The target is IscR, a bacterial iron-sulfur cluster regulator, of which the sequence here may cover only one domain. Its binding site is a mostly helical surface crossed by a short loop, and the binder is a nanobody. All structures and binding effects described here are computed predictions, not experimental results.

Target sequence: MLAITAKSPYALRALAELARAGGEAPVPLGEIARRRDVPVQFLEGLFGTLRRGGVLQSQRGVKGGYSFARPPREITVLEIVEMLEGDLGAEARGAGSVWSEATEALRGVLGEITVAEVAEREAAAATAPMYHI

Starting nanobody: QVQLVESGGGSVQAGGSLRLSCAASGVTDRIHSMGWFRQAPGKQREFVAAINVKSRATYYADSVKGRFTITRDNAKNTMYLQMDSLKPEDTAVYYCNAWVIWSRTDSETYWGQGTQVTVSS

Predicted complex (target, then binder):
């Protein structure tokens, strides 16, 4: 079945913060954690996984931090989710064709959205009046 | 400027329980969050749990969710990790840590000395 935990939303919002920082200089993890009001301890594990997966790169030292290893406009939400949660379709393939179709639809949606788009949507939401549906 | 002292480690049989404590002293009013990490022999240190001091929101690694409970006594500046249904895989040195925010651009993490937890089958 579908197995997306709170890790993915937290990671995506943190990546959006990093994308909006805009510079080539690394951003300290503590700065991102402070802005998101989450423990740096929790975010450290997530960003470590993303670095090993080639999404982020890190620089050591007092002025170190994280930056994107690939452009955010080229990194899909699906990539992030599967790095953090594992293969979304693993359990669905055993559950039959209806669940496989649902999983592939979800993978399709997430594969069309980039980290750059997440950052743009969050920037727009922060500055716009409330347009509830 | 923050000192952390862990206690409560020890040996138990699988299925047993332990409660770890981490007492903070020094400039404790700037602590944003506290957490537990663990390191088994030959493995990298891994995140276990964390708590935001103000909001009291808690965060857990998937491997311990439902078995471990992190809490904090603000009056004593002490964090606890209740570990239930312990498994041999939980054997490690457990470290507490505190993330201190000094200013908008200046923060620092402090570590305790670690306490050994051994779970025998």
């Amino acid at each position: 079945m579908l197995a997306i935990t709170a890790k993915s939303p937290y990671a995506l919002r943190a990546l959006a913060e990093l994308a909006r920082a805009g510079g080539e200089a690394p951003v300290p993890l503590g700065e991102i954690a402070r802005r998101r009001d989450v423990p740096v301890q929790f975010l450290e594990g997530l960003f470590g996984t993303l670095r090993r997966g080639g999404v982020l790169q890190s620089q050591r030292g007092v002025k170190g931090g994280y930056s994107f290893a690939r452009p955010p406009r080229e990194i899909t939400v699906l990539e992030i989710v599967e790095m953090l949660e594992g293969d979304l379709g693993a359990e669905a393939r055993g559950a039959g064709s209806v669940w496989s179709e649902a999983t592939e639809a979800l993978r399709g949606v997430l594969g069309e959205i980039t980290v750059a788009e997440v950052a743009e949507r969050e920037a727009a939401a922060a500055t716009a009046p409330m347009y509830h549906i | 400027q923050v000192q952390l002292v862990e206690s409560g480690g020890g040996s138990v049989q699988a299925g047993g329980s332990l409660r770890l404590s981490c007492a903070a002293s020094g400039v404790t009013d700037r602590i944003h969050s506290m957490g537990w990490f663990r390191q088994a022999p030959g493995k990298q240190r891994e995140f276990v749990a964390a708590i935001n001091v103000k909001s009291r929101a808690t965060y857990y690694a998937d491997s311990v969710k439902g078995r471990f409970t992190i809490t904090r006594d603000n009056a004593k500046n002490t964090m606890y990790l209740q570990m239930d249904s312990l498994k041999p895989e939980d054997t490690a040195v457990y470290y507490c840590n505190a993330w201190v925010i000094w200013s908008r651009t200046d923060s620092e993490t402090y570590w305790g000395q670690g306490t050994q937890v051994t779970v025998s089958s």

Residues are numbered sequentially along each chain, without an antibody numbering scheme. The target's loop, Asp37 to Pro39, lies between a helix carrying Gly30, Ala33 and Arg34 and another carrying Val40, Gln41 and Phe42, with Lys7 and Tyr10 nearby. The nanobody meets this surface with its three variable loops (CDR1, CDR2 and CDR3) and part of its framework. Every mutation is made in the nanobody, and each variant is compared with the current lead, initially the starting design.

## Round 1: position 99

What does Trp99→Phe in CDR3 do?

The modelled interface deteriorates sharply, and no reliable binding pose emerges. Trp99 lies across the target's Gly30, Ala33, Arg34, Pro39 and Val40. Phenylalanine is also aromatic but smaller, and the lost coverage may matter in this particular design.

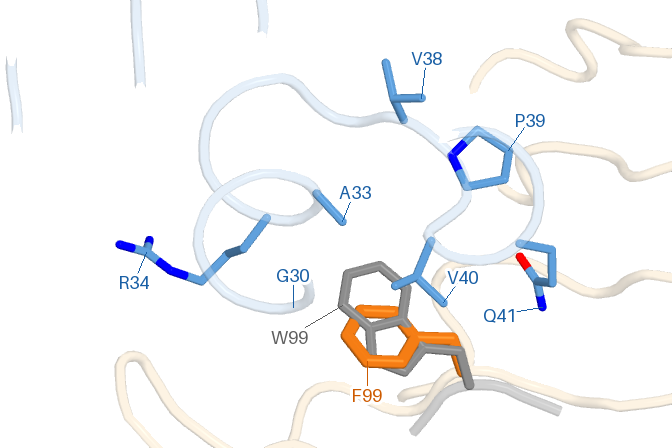
Trp99→Phe beside target Gly30, Ala33, Arg34 and Val40, with the old side chain gray, the new one orange and target residues blue. Each close-up shows one of several predicted models, with close polar atoms joined by dashes; the text follows the consensus of the predictions, so the two can differ.

## Round 2: positions 99 and 101

How do Trp99→His and Ile101→Val, both in CDR3, fare together?

The modelled interface deteriorates. His99 hydrogen-bonds to the target's Arg34, but of tryptophan's broad packing it keeps only Val40. Val101 rests on Arg34 as isoleucine does, and the nanobody's Asn52 gains contact with the target loop. Shrinking both side chains may cost more than these gains repay.

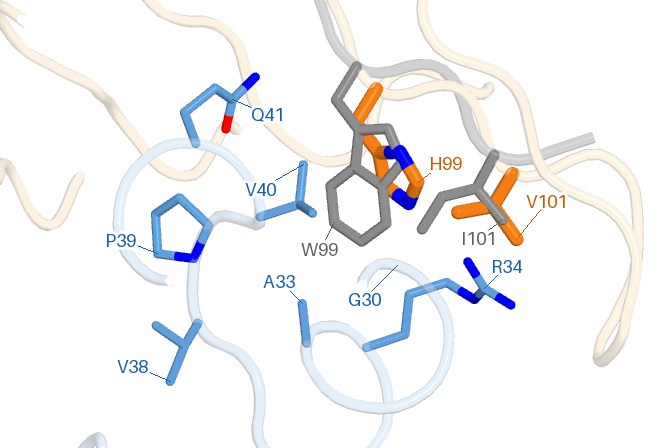
Trp99→His and Ile101→Val near target Arg34 and Val40.

## Round 3: positions 59 and 99

What follows from Tyr59→Lys in CDR2 with Trp99→Met?

A steep deterioration follows, with no dependable model of the complex. Tyr59 sits against the target's Tyr10, Pro39 and Phe42, a largely nonpolar patch unlikely to welcome a charge. Flexible methionine also lacks tryptophan's flat face, so either change could be responsible.

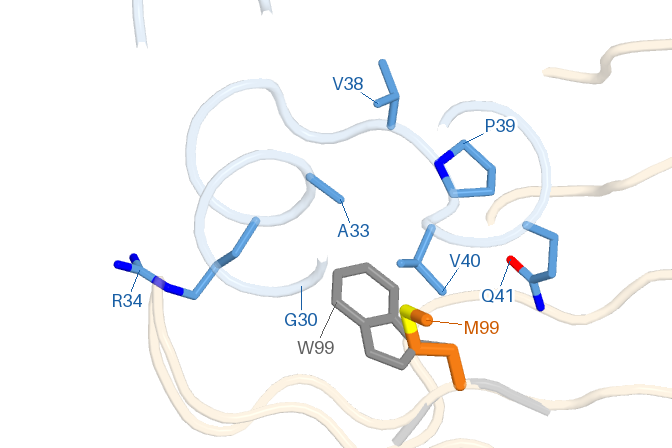
Trp99→Met, laid onto the earlier design's pose, near target Ala33, Arg34 and Val40.

## Round 4: positions 33 and 59

What is the effect of Ser33→Gly in CDR1 with Tyr59→Val?

The modelled interface deteriorates badly, leaving the pose uncertain. Ser33 touches the target's Pro39 and hydrogen-bonds to Gln41, while glycine has no side chain to offer. Valine is probably too short to span the patch that Tyr59 covers.

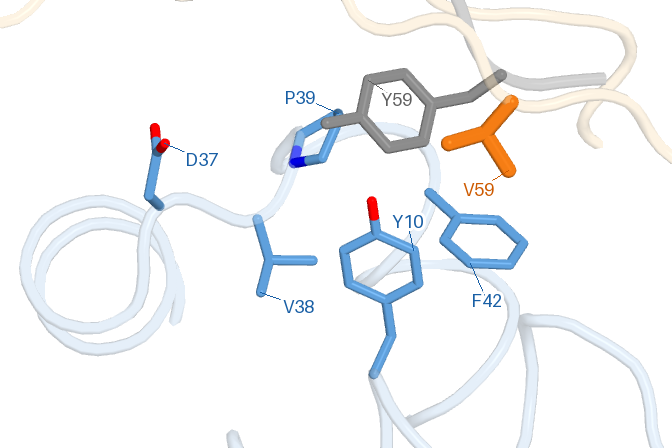
Tyr59→Val near target Tyr10, Pro39 and Phe42.

## Round 5: positions 50 and 97

Where do Ala50→Thr in CDR2 and Asn97→Ser in CDR3 take the design?

They bring a large deterioration, and the nanobody cannot be placed reliably. Ala50 fits against the target's Pro39, where branched threonine may be crowded. Asn97 both touches and hydrogen-bonds to the target's Gln41, which the shorter serine may not reach.

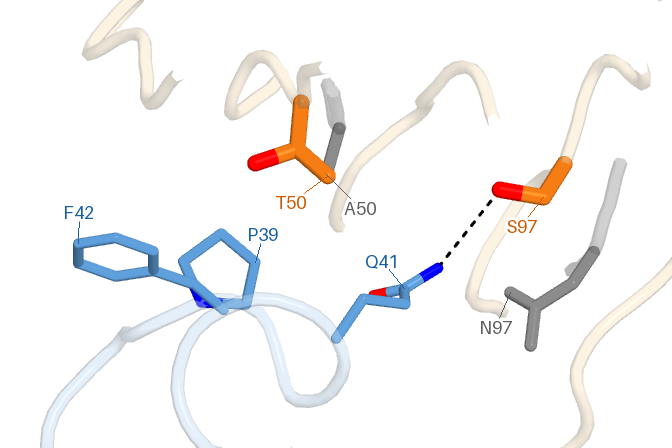
Ala50→Thr and Asn97→Ser near target Pro39, Gln41 and Phe42.

## Round 6: position 52

What happens with Asn52→Lys in CDR2?

The modelled interface improves, and this variant becomes the current lead. Asn52 only grazes the target's Asp37 and Pro39. Lysine rests against both, forms a salt bridge with Asp37 and hydrogen-bonds to its backbone. The nanobody's Ser33 also gains a backbone hydrogen bond with the target's Gln41. Lysine's long reach and positive charge appear well matched to this acidic loop.

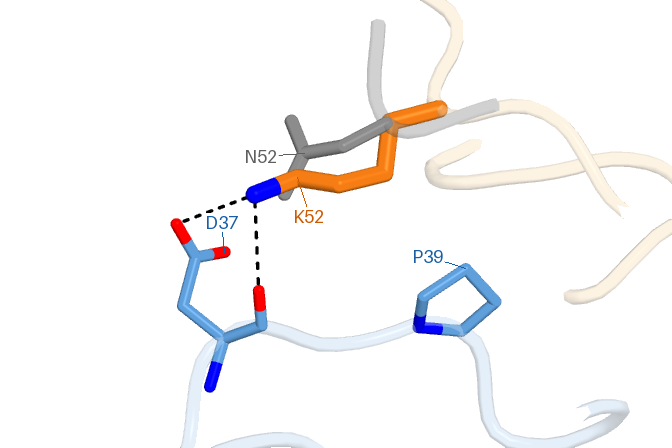
Asn52→Lys beside target Asp37 and Pro39.

## Round 7: positions 59 and 107

How does the design respond to Tyr59→Phe with Ser107→Asp in CDR3?

The pair improves the modelled interface, and both mutations join Lys52 in the current lead. Going into this round, Tyr59 touches the target's Pro39 and Phe42 but no longer Tyr10. Phenylalanine, lacking the hydroxyl, reaches all of them. Asp107 replaces serine's hydrogen bond to the target's Arg34 with a salt bridge. Both changes make chemical sense, but their shares cannot be separated.

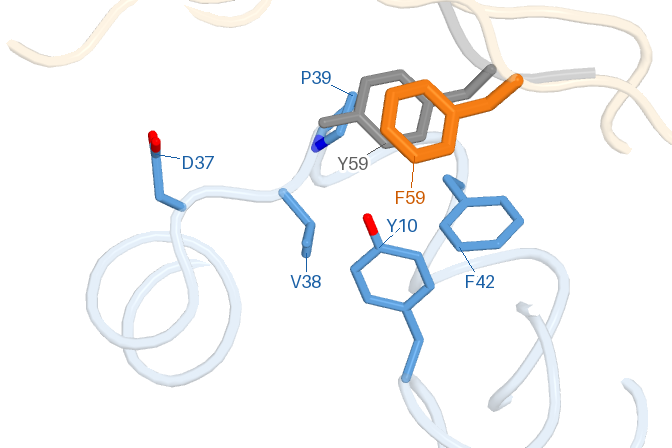
Tyr59→Phe near target Tyr10, Pro39 and Phe42.

## Round 8: positions 59 and 104

What comes of Phe59→Arg with Arg104→Ala in CDR3?

The modelled interface deteriorates severely, with no trustworthy pose. Arginine brings charge to the nonpolar patch around the target's Phe42, as lysine does in round 3. Arg104 makes a backbone hydrogen bond with the target's Arg34, which alanine could in principle keep. Position 59 is therefore the likelier cause, though it is not isolated.

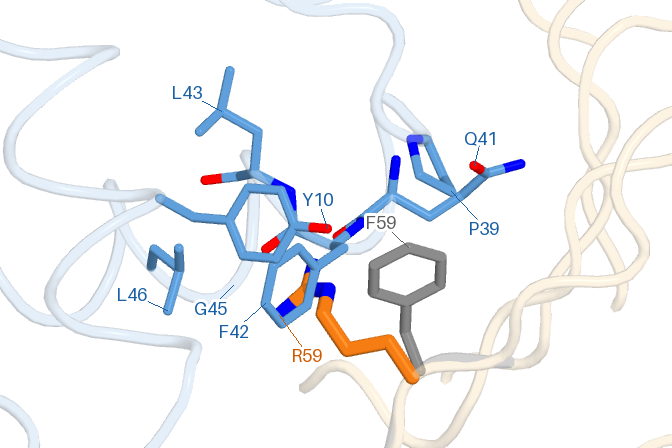
Phe59→Arg, laid onto the earlier design's pose, near target Tyr10, Pro39 and Phe42.

## Round 9: position 99

What does Trp99→His do by itself?

The modelled interface holds about steady, and the current lead keeps tryptophan. Histidine retains the target's Val40 but gives up Gly30, Ala33, Arg34 and Pro39. Meanwhile, the nanobody's Ala50 picks up the target's Gln41, and Asp107 picks up Gly30. These gains may offset the loss, and this lead evidently tolerates a smaller ring.

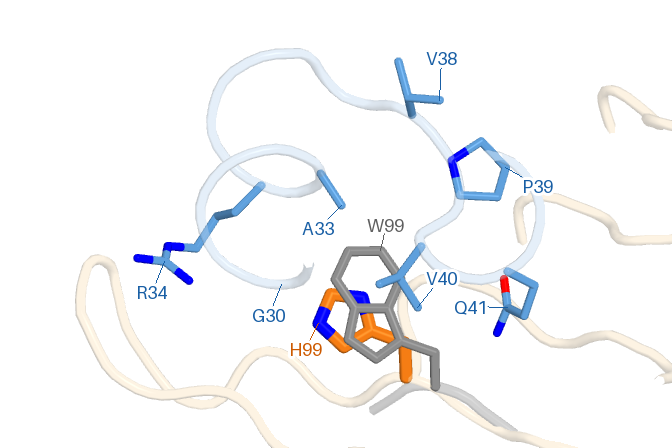
Trp99→His near target Gly30, Ala33, Arg34 and Val40.

## Round 10: positions 35 and 97

What results from Gly35→Thr in CDR1 with Asn97→His?

The deterioration is large, and no convincing pose is found. Both positions face the target's Gln41, which Gly35 just brushes and Asn97 hydrogen-bonds to. Adding bulk at both may crowd the glutamine or spoil the geometry of that bond.

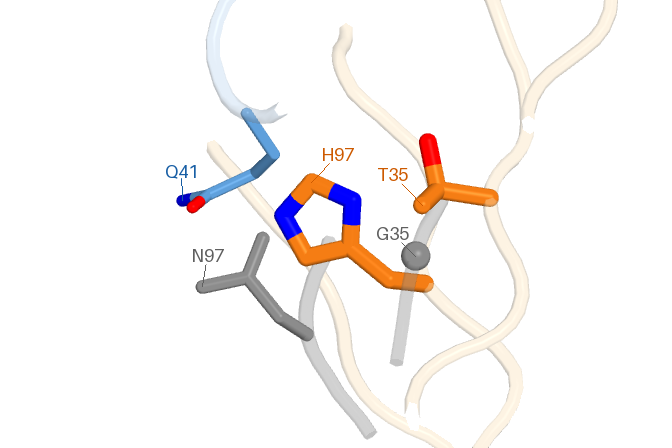
Gly35→Thr and Asn97→His around target Gln41.

## Round 11: positions 99 and 101

How does Trp99→His fare alongside Ile101→Tyr?

The modelled interface is essentially unchanged, so neither mutation is kept. His99 again rests only on the target's Val40. Where isoleucine touches just Arg34, Tyr101 lies against the target's Gly30 and Arg34 and hydrogen-bonds to their backbones. The nanobody's Gln44 also bonds to the target's Arg52.

However, Asp107 loses its salt bridge, the nanobody's His32 loses its hydrogen bond to the target's Asp37, and framework Asp62 nears the target's like-charged Glu85. Gains and losses seem to cancel.

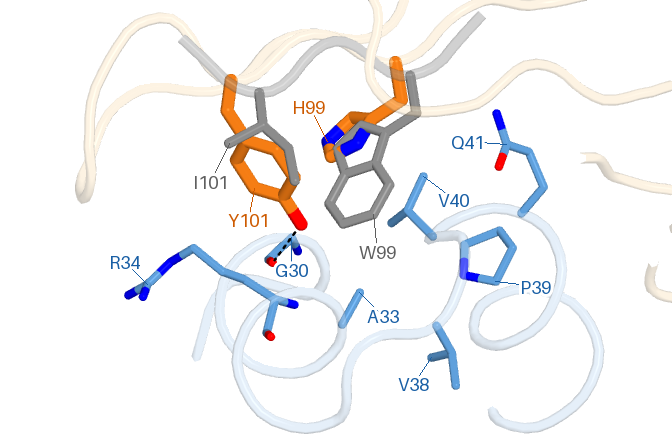
Trp99→His and Ile101→Tyr near target Gly30, Arg34 and Val40.

## Round 12: positions 59 and 106

What is the outcome of Phe59→Leu with Asp106→Trp in CDR3?

This combination makes the modelled interface deteriorate. Leucine still touches the target's Tyr10, Pro39 and Phe42, while position 106 hardly meets Arg34 before or after. Elsewhere, Asp107 gains packing with Arg34, but Ala50 loses the target's Pro39 and Trp99 loses Gly30. Leucine may fit less snugly than a flat ring, though the contacts give no clear cause.

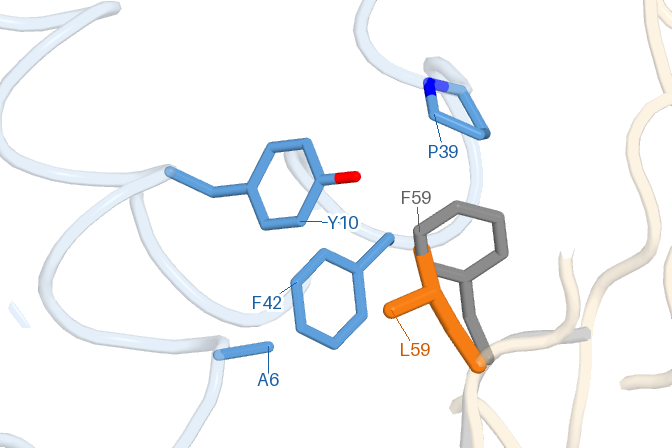
Phe59→Leu near target Tyr10, Pro39 and Phe42.

## Round 13: positions 50 and 103

What happens when Ala50→Tyr accompanies Ser103→Asp in CDR3?

The modelled interface deteriorates so far that no reliable pose remains. Ser103 is peripheral, only skimming the target's Arg34, whereas Ala50 sits directly against Pro39. A clash from the much larger tyrosine is a plausible explanation, consistent with the threonine variant in round 5.

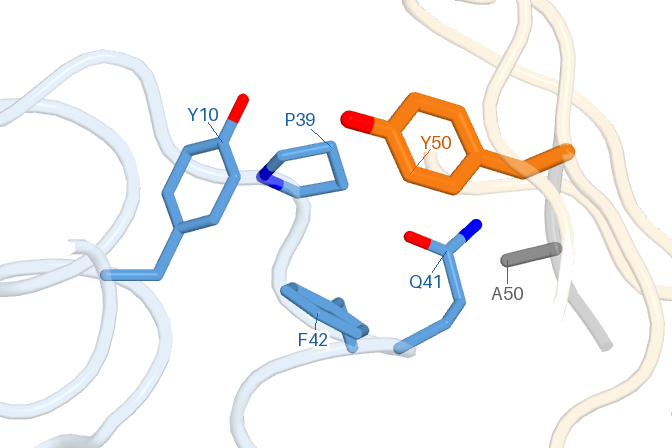
Ala50→Tyr near target Pro39, Gln41 and Phe42.

## Round 14: positions 35 and 104

How do Gly35→Pro and Arg104→Lys affect the complex?

They cause a marked deterioration of the modelled interface. Lys104 preserves the backbone hydrogen bond with the target's Arg34. Pro35 presses on the target's Gln41, which glycine scarcely touches, but Ser33 loses its hydrogen bonds to that residue and Asn97 loses its packing there. Rigid proline probably disturbs this network, showing how a new contact can cost existing ones.

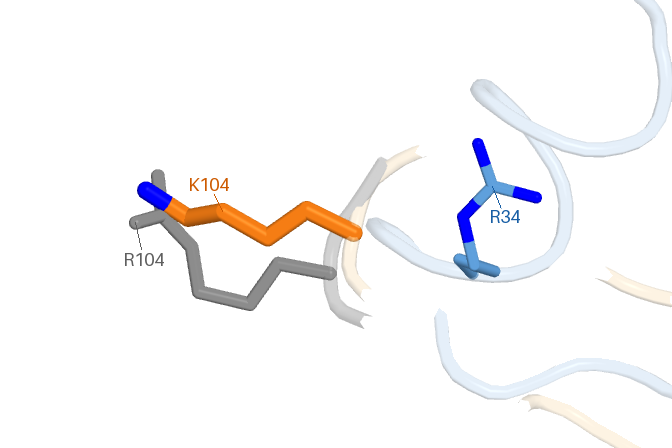
Arg104→Lys beside target Arg34.

## Round 15: positions 59 and 107

What do Phe59→Tyr and Asp107→His produce?

The modelled interface deteriorates. Tyrosine keeps the target's Pro39 and Phe42 but loses Tyr10. His107 touches the target's Gly30 instead of forming a salt bridge with Arg34, and the nanobody's Ile101 also loses Arg34. This roughly mirrors round 7, again with the two positions changing together.

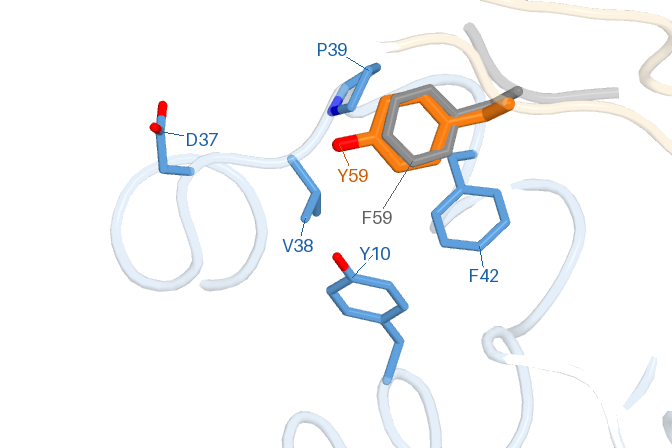
Phe59→Tyr near target Tyr10, Pro39 and Phe42.

## Round 16: position 33

What is the effect of Ser33→Asn?

On its own, it makes the modelled interface deteriorate. Asparagine still touches the target's Pro39, but serine's hydrogen bonds with Gln41 vanish. The nanobody's His32 also loses its bond to Asp37, and Trp99 comes away from Pro39. Polarity alone seems insufficient here, with serine's compact shape likely part of the fit.

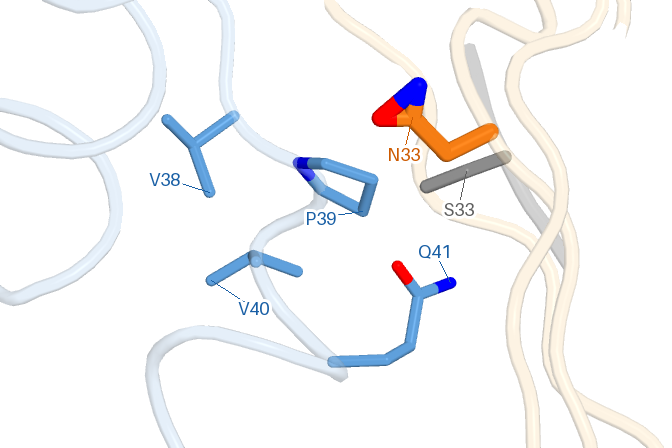
Ser33→Asn near target Pro39 and Gln41.

## Round 17: positions 33 and 52

How does the design respond to Ser33→Arg with Lys52→Ile?

A drastic deterioration leaves the complex without a credible pose. Arginine is probably too large for serine's place beside the target's Pro39 and Gln41. Isoleucine can supply neither lysine's salt bridge to the target's Asp37 nor its side-chain hydrogen bonding. Either change could account for the result.

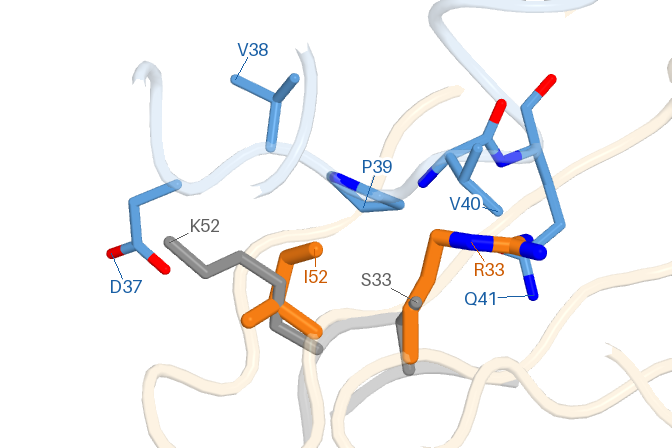
Ser33→Arg and Lys52→Ile, laid onto the earlier design's pose, near target Asp37, Pro39 and Gln41.

## Round 18: positions 99 and 105

What comes of Trp99→Phe with Thr105→Ser, both in CDR3?

The modelled interface improves, and both mutations are kept. Phe99 covers the target's Gly30, Ala33, Arg34 and Val40, giving up Pro39, while Asp107 gains contact with Gly30. Position 105 only grazes Arg34 with either side chain, so the contacts do not fully explain the gain.

The same Trp99→Phe is very costly in round 1. Here it comes with Lys52, Phe59, Ser105 and Asp107, which may hold the nanobody in place well enough for the smaller ring to settle.

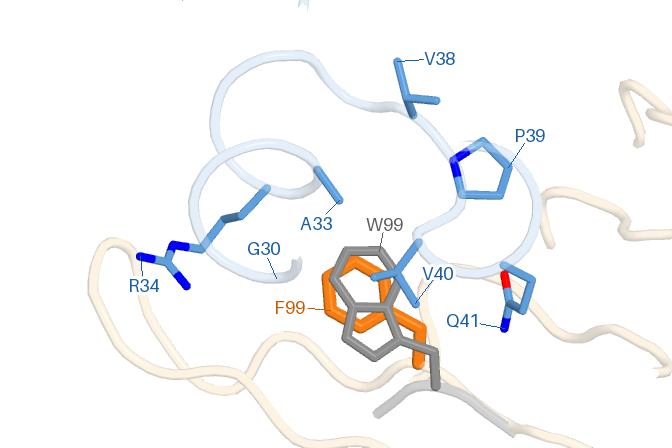
Trp99→Phe near target Gly30, Ala33, Arg34 and Val40.

## What IscR wants from a binder

The best design overall carries Asn52→Lys, Tyr59→Phe, Trp99→Phe, Thr105→Ser and Ser107→Asp. Its modelled interface is greatly improved over the start, and its pose is predicted with confidence.

Final nanobody: QVQLVESGGGSVQAGGSLRLSCAASGVTDRIHSMGWFRQAPGKQREFVAAIKVKSRATFYADSVKGRFTITRDNAKNTMYLQMDSLKPEDTAVYYCNAFVIWSRSDDETYWGQGTQVTVSS

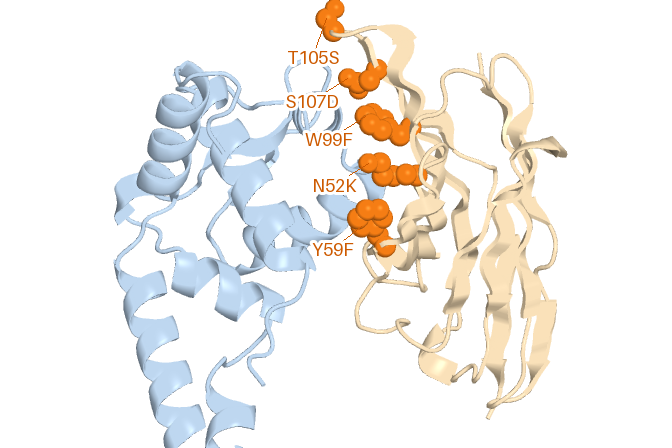
The final complex, with the target pale blue, the nanobody pale orange and side chains that differ from the start shown as orange spheres.

The predictions favor aromatic rings on either side of the target's loop: Phe59 against Tyr10, Pro39 and Phe42, and Phe99 against Gly30, Ala33, Arg34 and Val40. Which ring suits position 99 depends on the rest of the binder.

They also favor complementary charges. Lys52 opposite the target's Asp37 is the best-supported gain because it is tested alone. Asp107 pairs with the target's Arg34, and the unchanged framework Asp62 with Lys7.

Around the target's Pro39 and Gln41, the models prefer the compact original residues: Ser33 and Asn97 for hydrogen bonds, and Gly35 and Ala50, apparently for room. The nanobody's framework Phe37 and Phe47 pack alongside, while His32 bonds to the target's Asp37, and Ile101 and Arg104 engage Arg34.

The predictions argue against extra bulk at nanobody positions 33, 35 and 50, replacing Asn97, putting a charged or non-aromatic side chain at 59, and removing the charges at 52 and 107. Most of these cautions come from paired mutations, so they are less certain than the case for keeping Ser33.